# Editing a minibinder against a bacterial VOC family protein

The target is a bacterial VOC family protein.

Target sequence: MGLMGVSQDRPEPDSLSGRISALSSVAIEIRNPDIARHFYTETLGMQLVSNGEGPHAPLLVQPCEGGPSLMLFRLLDASSELAAASASRLHWTGLSLTTDNVDAVYRRLQDRNVQVLQSPQTKPWGVRDCVFADPDGNVFNLVQSVPV

Starting binder sequence: SIPEILRASKAEQERNRRILLGILSDFIKEGRASREEAAIIVKYFEENAESFTLQDLAQIHRELKKRPR

Predicted structure:
């Protein structure tokens, strides 16, 4: 109850802990928002959180409700050379995506002619994973835990 | 095979080897990994060093950490 007064200019005391509570988002560079939206939602099965308002707003997708979002930024208006370089070059995003069935996702990736850089492989430390790229060369690791 | 632009450099491979051996040593001391299991993982690294990533190291740490003592 620390109500010292009724001034509207004061910040709300003690209402904020200052704790860091989540990893909220990761930025991903894309070229064509319609192609990327289809890839992340239809092909990967992520949820579309925001379709982006206006030509510069990012698309937001997330693998699950309440988790971190991927913010898909359009590079077409920022630089044609940068966008072309991103589209023509593969690079690790540093992200691992988790699935309960990597083989089912892999089959869907194959059916849609997605660039798969490593087919599902069981590793000796108890995972089965694959590596794929989105339409713009963003590279992901897709991981399923499996019994050893 | 993994495209050349995504392959680990020699320096990155040596860094990954050092971290991997440290992780395995620690978990063997804790009883969460056997020497035989560690040898299999090291052999995988040696055969795949150019495509081996920090994500692989993170996976190894996470999976071994789950093991009962």
């Amino acid at each position: 109850m620390g109500l010292m007064g009724v001034s509207q200019d004061r910040p709300e005391p003690d209402s904020l802990s200052g704790r860091i509570s989540a990893l909220s988002s990761v930025a991903i560079e894309i070229r064509n928002p319609d192609i990327a939206r289809h890839f992340y939602t239809e092909t990967l099965g992520m949820q579309l959180v925001s379709n982006g308002e206006g030509p510069h707003a990012p698309l937001l997708v997330q693998p699950c409700e309440g988790g971190p979002s991927l913010m898909l930024f359009r590079l077409l208006d920022a630089s044609s050379e940068l966008a072309a370089a991103s589209a023509s070059r593969l690079h690790w995003t540093g992200l691992s995506l988790t699935t309960d069935n990597v083989d089912a996702v892999y089959r869907r990736l194959q059916d849609r002619n997605v660039q798969v850089l490593q087919s599902p492989q069981t590793k000796p430390w108890g995972v089965r994973d694959c590596v794929f790229a989105d339409p713009d060369g963003n590279v992901f690791n897709l991981v399923q835990s499996v019994p050893v | 095979s993994i495209p050349e632009i995504l392959r680990a450099s020699k320096a990155e491979q040596e860094r990954n080897r050092r971290i991997l051996l440290g992780i395995l040593s620690d978990f063997i001391k804790e009883g969460r990994a056997s020497r035989e299991e560690a040898a299999i993982i090291v052999k995988y690294f040696e055969e795949n060093a150019e495509s081996f990533t920090l994500q692989d190291l993170a996976q190894i740490h996470r999976e071994l950490k789950k093991r009962p003592r």

Every structure and outcome here is a computational prediction, with no laboratory measurement behind it.

## Mutant 1: L6F

L6F enlarges a binder loop leucine that rests against target L90, H91, W92 and V139 and forms a backbone hydrogen bond with W92.

The edit is predicted to be tolerated, and the starting design remains the parent, the design on which the next mutant is built. F6 keeps target W92 but otherwise meets L117, Q118 and V131, while binder I5 moves onto target W92 and V139. The loop seems able to rearrange around a larger hydrophobic side chain.

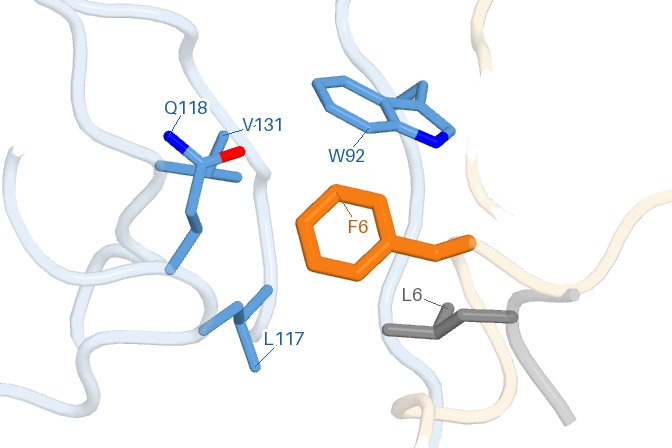
L6F beside target W92, L117, Q118 and V131, with the old binder laid onto the new pose, the old side chain in gray, the new one in orange and target residues in blue. Only one of the repeated predictions is pictured each time, with dashes for its possible hydrogen bonds; the discussion ignores those that don't recur across predictions.

## Mutant 2: L6Q, I40Y, I41V

L6Q makes the same loop position polar. In binder helix 2, I40Y enlarges a residue touching target P124, and I41V shortens one touching target P124 and W125.

Predicted affinity is lower, so the parent stays. The mutant cannot be placed reliably on the target. Glutamine probably suits the hydrophobic patch around target W92 poorly, though either helix edit could also contribute.

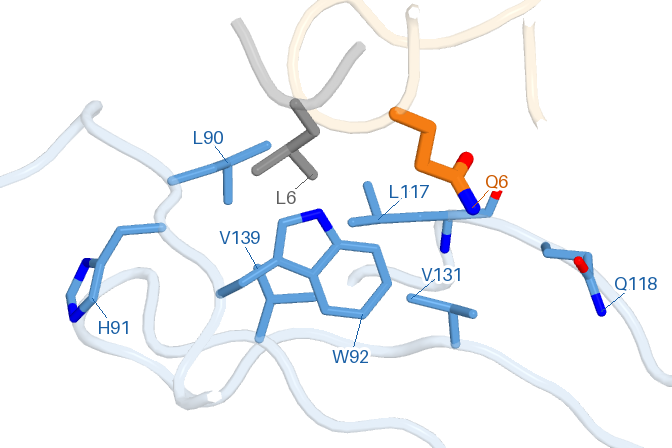
L6Q near target residues including L90, H91, W92 and V139.

## Mutant 3: Y44D, Q59L, R67V

Y44D replaces a helix 2 tyrosine that lies against target K123, P124 and W125 and hydrogen bonds to K123. Q59L replaces a helix 3 glutamine that hydrogen bonds to target W125 and N141 and touches V127 and V143. R67V changes a loop residue that grazes target W125 and V148.

The combination is predicted to be damaging and is dropped. Its bound arrangement is uncertain. Swapping a broad aromatic ring for a short acid plausibly costs packing, but the edits cannot be judged separately.

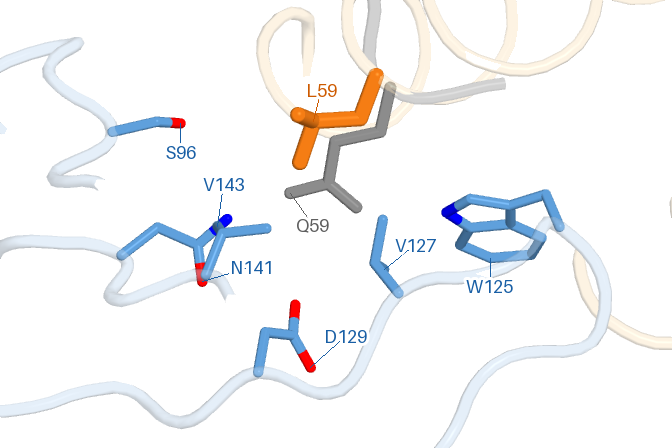
Q59L near target residues including W125, V127, N141 and V143.

## Mutant 4: P3A, Y44R, K66R

P3A alters a loop proline touching target L90 and L117. Y44R replaces the ring lying along target K123, P124 and W125, and K66R changes a helix 3 lysine in faint contact with target S145.

This mutant is far inferior by the score and is discarded. No dependable pose emerges. Arginine at position 44 may both lose aromatic packing and repel target K123, although the other edits could share the blame.

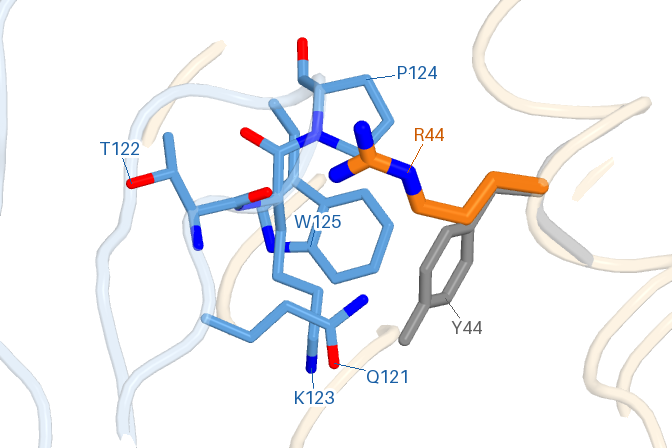
Y44R, with the mutant laid onto the parent's pose, beside target Q121, T122, K123, P124 and W125.

## Mutant 5: Q59A

Q59A trims the helix 3 glutamine that hydrogen bonds to target W125 and N141 down to a methyl side chain.

The edit is predicted to be harmless, and the parent is unchanged. A59 only brushes target W125 and V127. The lost hydrogen bonds apparently bring little net benefit, perhaps because polar groups must give up bonds to water to form them.

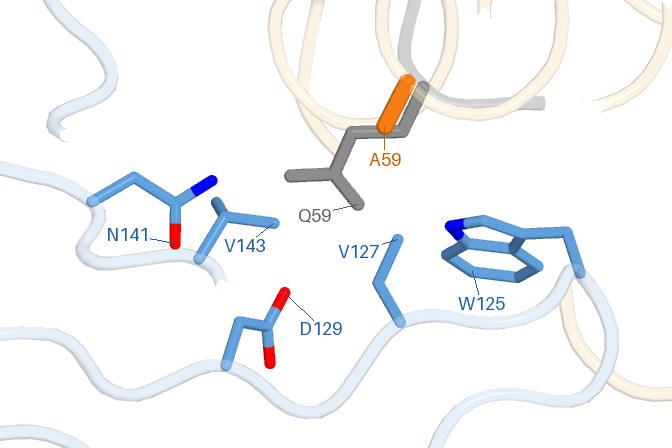
Q59A with target W125, V127, D129, N141 and V143.

## Mutant 6: I40L

I40L changes the branching of the helix 2 side chain that sits against target P124.

Predicted affinity is about the same, so the parent keeps I40. Leucine makes only glancing contact with target P124, which suggests that a snug fit here matters little.

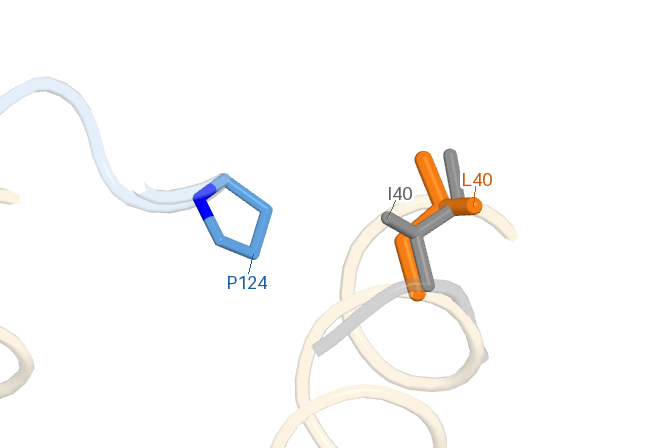
I40L beside target P124.

## Mutant 7: L6E

L6E puts an acid in place of the loop leucine nestled among target L90, H91, W92 and V139.

The edit is predicted to diminish binding and is not kept. Its new contacts cannot be assigned with confidence. Since phenylalanine is tolerated here, the likely problem is the cost of drawing a charge out of water onto a largely nonpolar surface.

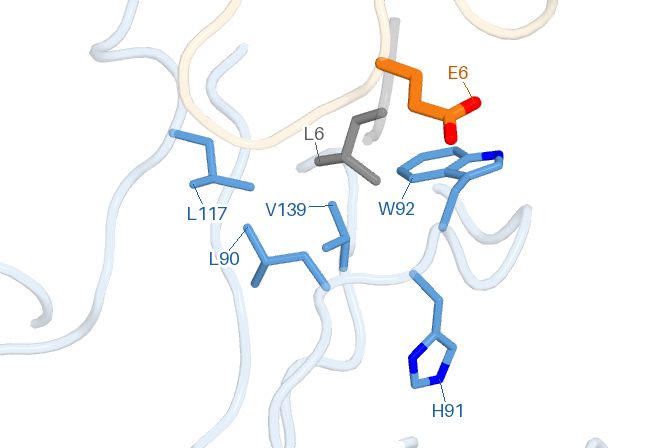
L6E with target L90, H91, W92, L117 and V139.

## Mutant 8: S25D, T53N, I60V

S25D adds a charge at a helix 1 position with no lasting target contact. T53N changes a loop residue lying against target W92, and I60V shortens a helix 3 residue resting on target W125.

Together they are predicted to be advantageous, and this mutant becomes the parent. D25 still has no stable partner, N53 only skims target W92, and V60 keeps target W125. Binder I5 gains target H91, W92 and V139, while binder P3 and L6 release target L90, and L6 also leaves H91. This reseating of the loop may help, but no single edit can be credited.

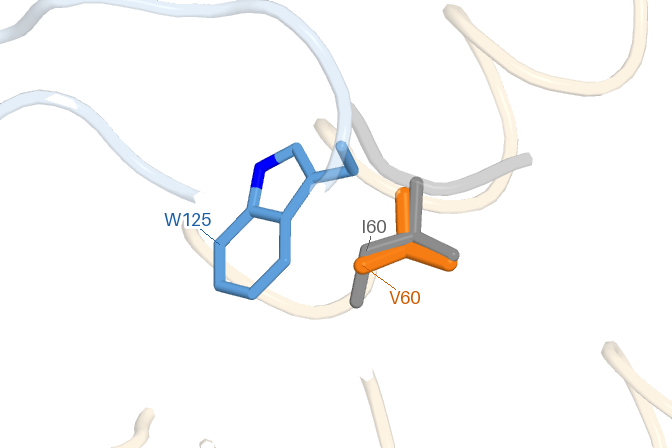
I60V beside target W125.

## Mutant 9: Y44I, Q55F, R67Y

Y44I removes the ring that covers target K123, P124 and W125, along with its hydrogen bond, now to target Q121. Q55F replaces a helix 3 glutamine that touches target W92 and N141 and hydrogen bonds to S96. R67Y alters the loop residue grazing target W125 and V148.

Predicted affinity is much lower, and the parent stands. The binder's placement is too uncertain to interpret. Losing the tyrosine is again a suspect, as is fitting a bulky ring into the partly polar site of Q55.

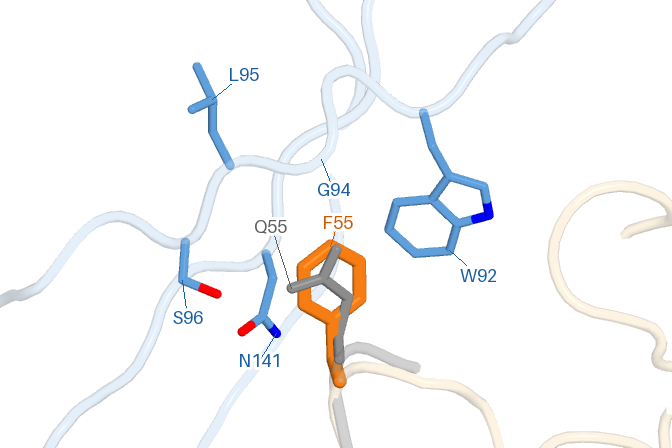
Q55F with target W92, G94, L95, S96 and N141.

## Mutant 10: K66D

K66D reverses the charge of a helix 3 lysine that, in this parent, hydrogen bonds to target S145.

The reversal is predicted to be harmful, so K66 stays. D66 finds no consistent partner. Far along the chain, binder I5 loses target H91, W92 and V139, as binder I2 takes up target W92 and binder P3 and L6 return to target L90. Aspartate may be too short to reach S145, and the loop shift may add to the cost.

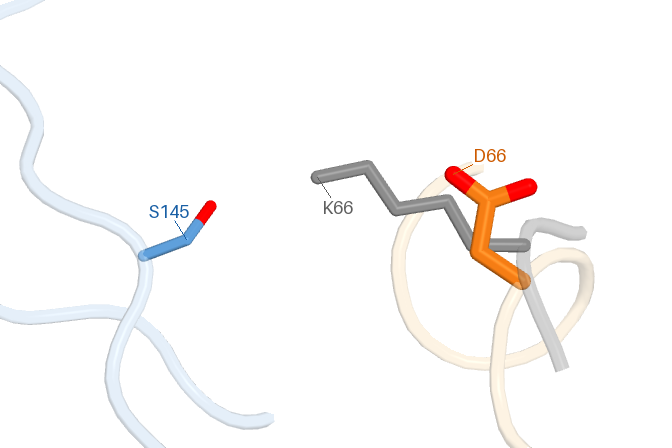
K66D near target S145.

## Mutant 11: E36K

E36K reverses a charge in helix 2, where the glutamate makes no regular contact with the target.

The mutant is level with the parent by the score and is not adopted. K36 does not engage the target either, and presumably water accommodates either charge.

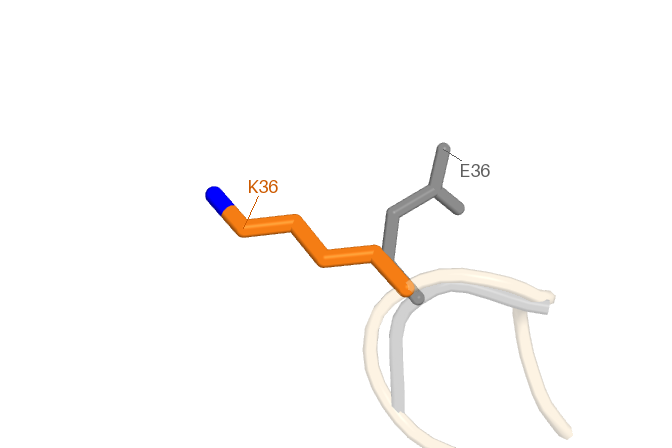
E36K, with no target residue close enough to draw.

## Mutant 12: R15E

R15E reverses a charge in helix 1, where the arginine has no persistent target contact.

The edit is predicted to boost binding and joins the parent. E15 also stays off the interface, and the only contact change is that binder Q59 loses its packing against target V127. The contacts do not explain the gain; longer-range electrostatics or an effect on the binder's own fold are possibilities.

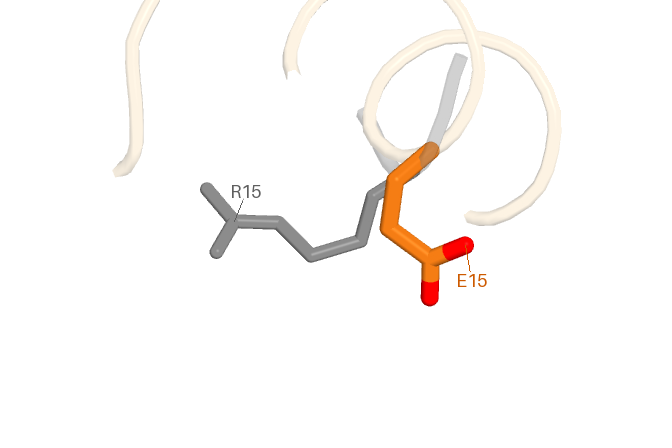
R15E, with no target residue within drawing distance.

## Mutant 13: I5N, I40L, K66E

I5N replaces a loop isoleucine now seated among target L90, H91, W92 and V139, with a backbone hydrogen bond to W92. I40L changes the helix 2 contact with target P124, and K66E replaces a lysine that only brushes target S145 in this parent.

The mutant is inferior by the score and is set aside. N5 shifts to target R89 and hydrogen bonds to the backbone of L90, while binder L6 picks up target L90 and H91. L40 scarcely reaches target P124, and E66 has no stable contact. Because I40L alone is tolerated in an earlier parent, the likelier causes are the lost hydrophobic anchor at position 5, the acid at 66, or both.

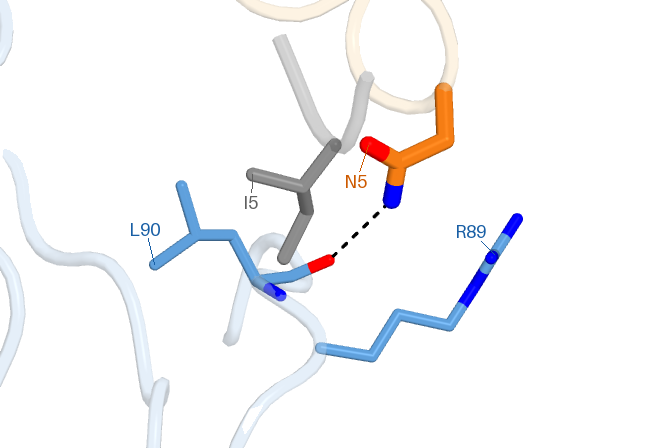
I5N, with the old binder laid onto the new pose, beside target R89 and L90.

## Mutant 14: V60G, E63N, R67L

In helix 3, V60G removes a side chain resting on target W125, and E63N shortens one lying across target W125 and V127. R67L changes the loop residue at the fringe of target W125 and V148.

The set is predicted to be severely damaging and is rejected. G60 hardly meets target W125, L67 has no lasting contact, and binder I40 loses target P124. N63 hydrogen bonds to target S145 and the backbone of W125 and G126. These bonds apparently cannot make up for the lost packing, and glycine may also destabilize the helix.

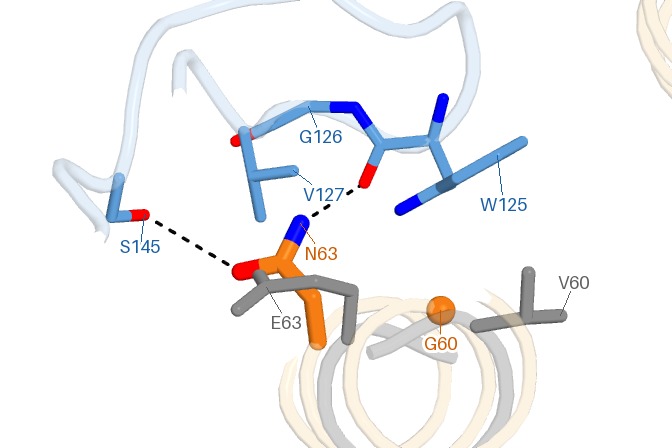
E63N and V60G with target W125, G126, V127 and S145.

## Mutant 15: D26N

D26N neutralizes a helix 1 aspartate that has no sustained contact with the target.

Predicted affinity is higher, making this mutant the parent. N26 remains off the interface, while binder Q59 regains target V127. That contact is a weak explanation, since mutant 12 improves while losing it. Reduced repulsion from the binder's neighboring D25 might instead steady the helix.

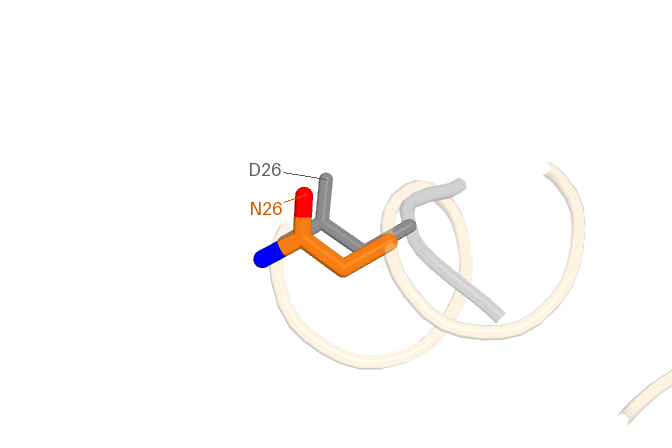
D26N, with no target residue near enough to show.

## Mutant 16: Q55L, Q59P, R62W

All three edits lie in helix 3. Q55L replaces the glutamine that touches target W92 and N141 and hydrogen bonds to S96. Q59P replaces one now hydrogen bonded to target W125, D129 and N141. R62W changes a residue lightly touching target S96 and V143.

The edits are predicted to diminish binding sharply, and the parent is retained. L55 lies against target W92, G94 and N141 without the S96 bond, P59 only skims target W125 and V127, and W62 stays peripheral. Alanine at 59 is tolerated in the starting design, so proline's disruption of the helix is a likelier cause than that position's lost bonds, though the other edits may contribute.

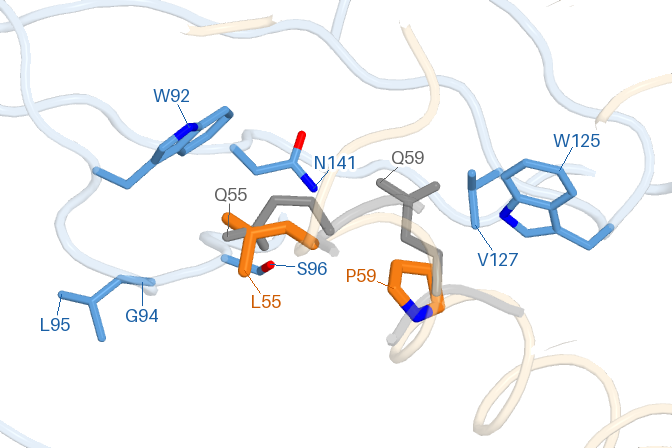
Q55L and Q59P near target residues including W92, S96, W125, V127 and N141.

## The best design

Mutant 15 is the best overall. It carries R15E, S25D, D26N, T53N and I60V, its modelled interface is confident, and its predicted affinity is far higher than that of the starting design.

Final binder sequence: SIPEILRASKAEQEENRRILLGILDNFIKEGRASREEAAIIVKYFEENAESFNLQDLAQVHRELKKRPR

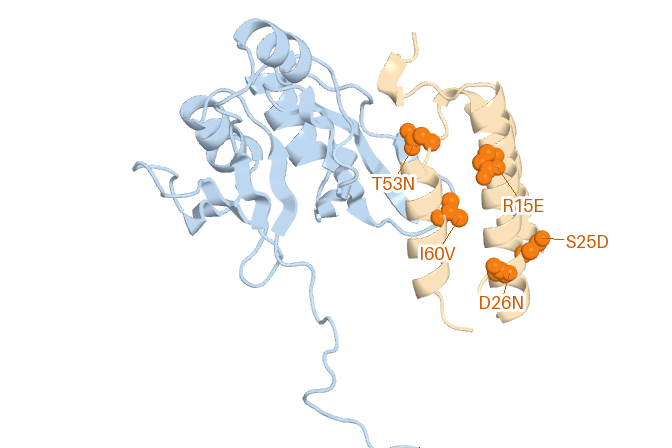
The whole final complex, with the target in pale blue, the binder in pale orange and side chains that differ from the start as orange spheres.

## What this target wants from a binder

The predictions favor hydrophobic cover around two target tryptophans. At target W92 and nearby L90, L117 and V139, binder positions 5 and 6 suit sizable nonpolar side chains: isoleucine at 5, and leucine or phenylalanine at 6. Around target P124 and W125, the best design uses I40, I41, Y44, F52, V60 and E63. Leucine also serves at 40, and isoleucine or valine at 60. Y44 looks worth keeping, although its replacements all come with other edits.

Polar contacts complete the modelled interface. Binder D56 forms a salt bridge with target K123, binder Q55 hydrogen bonds to target S96, and binder E63 and K66 to target S145. The hydrogen bonds of binder Q59 appear dispensable.

The predictions disfavor acids at binder positions 6 and 66. With less certainty, they argue against a polar residue at 5 and against glycine or proline within helix 3. They also favor E15 and N26 in helix 1, so positions away from the interface deserve attention even when contacts cannot explain their effect.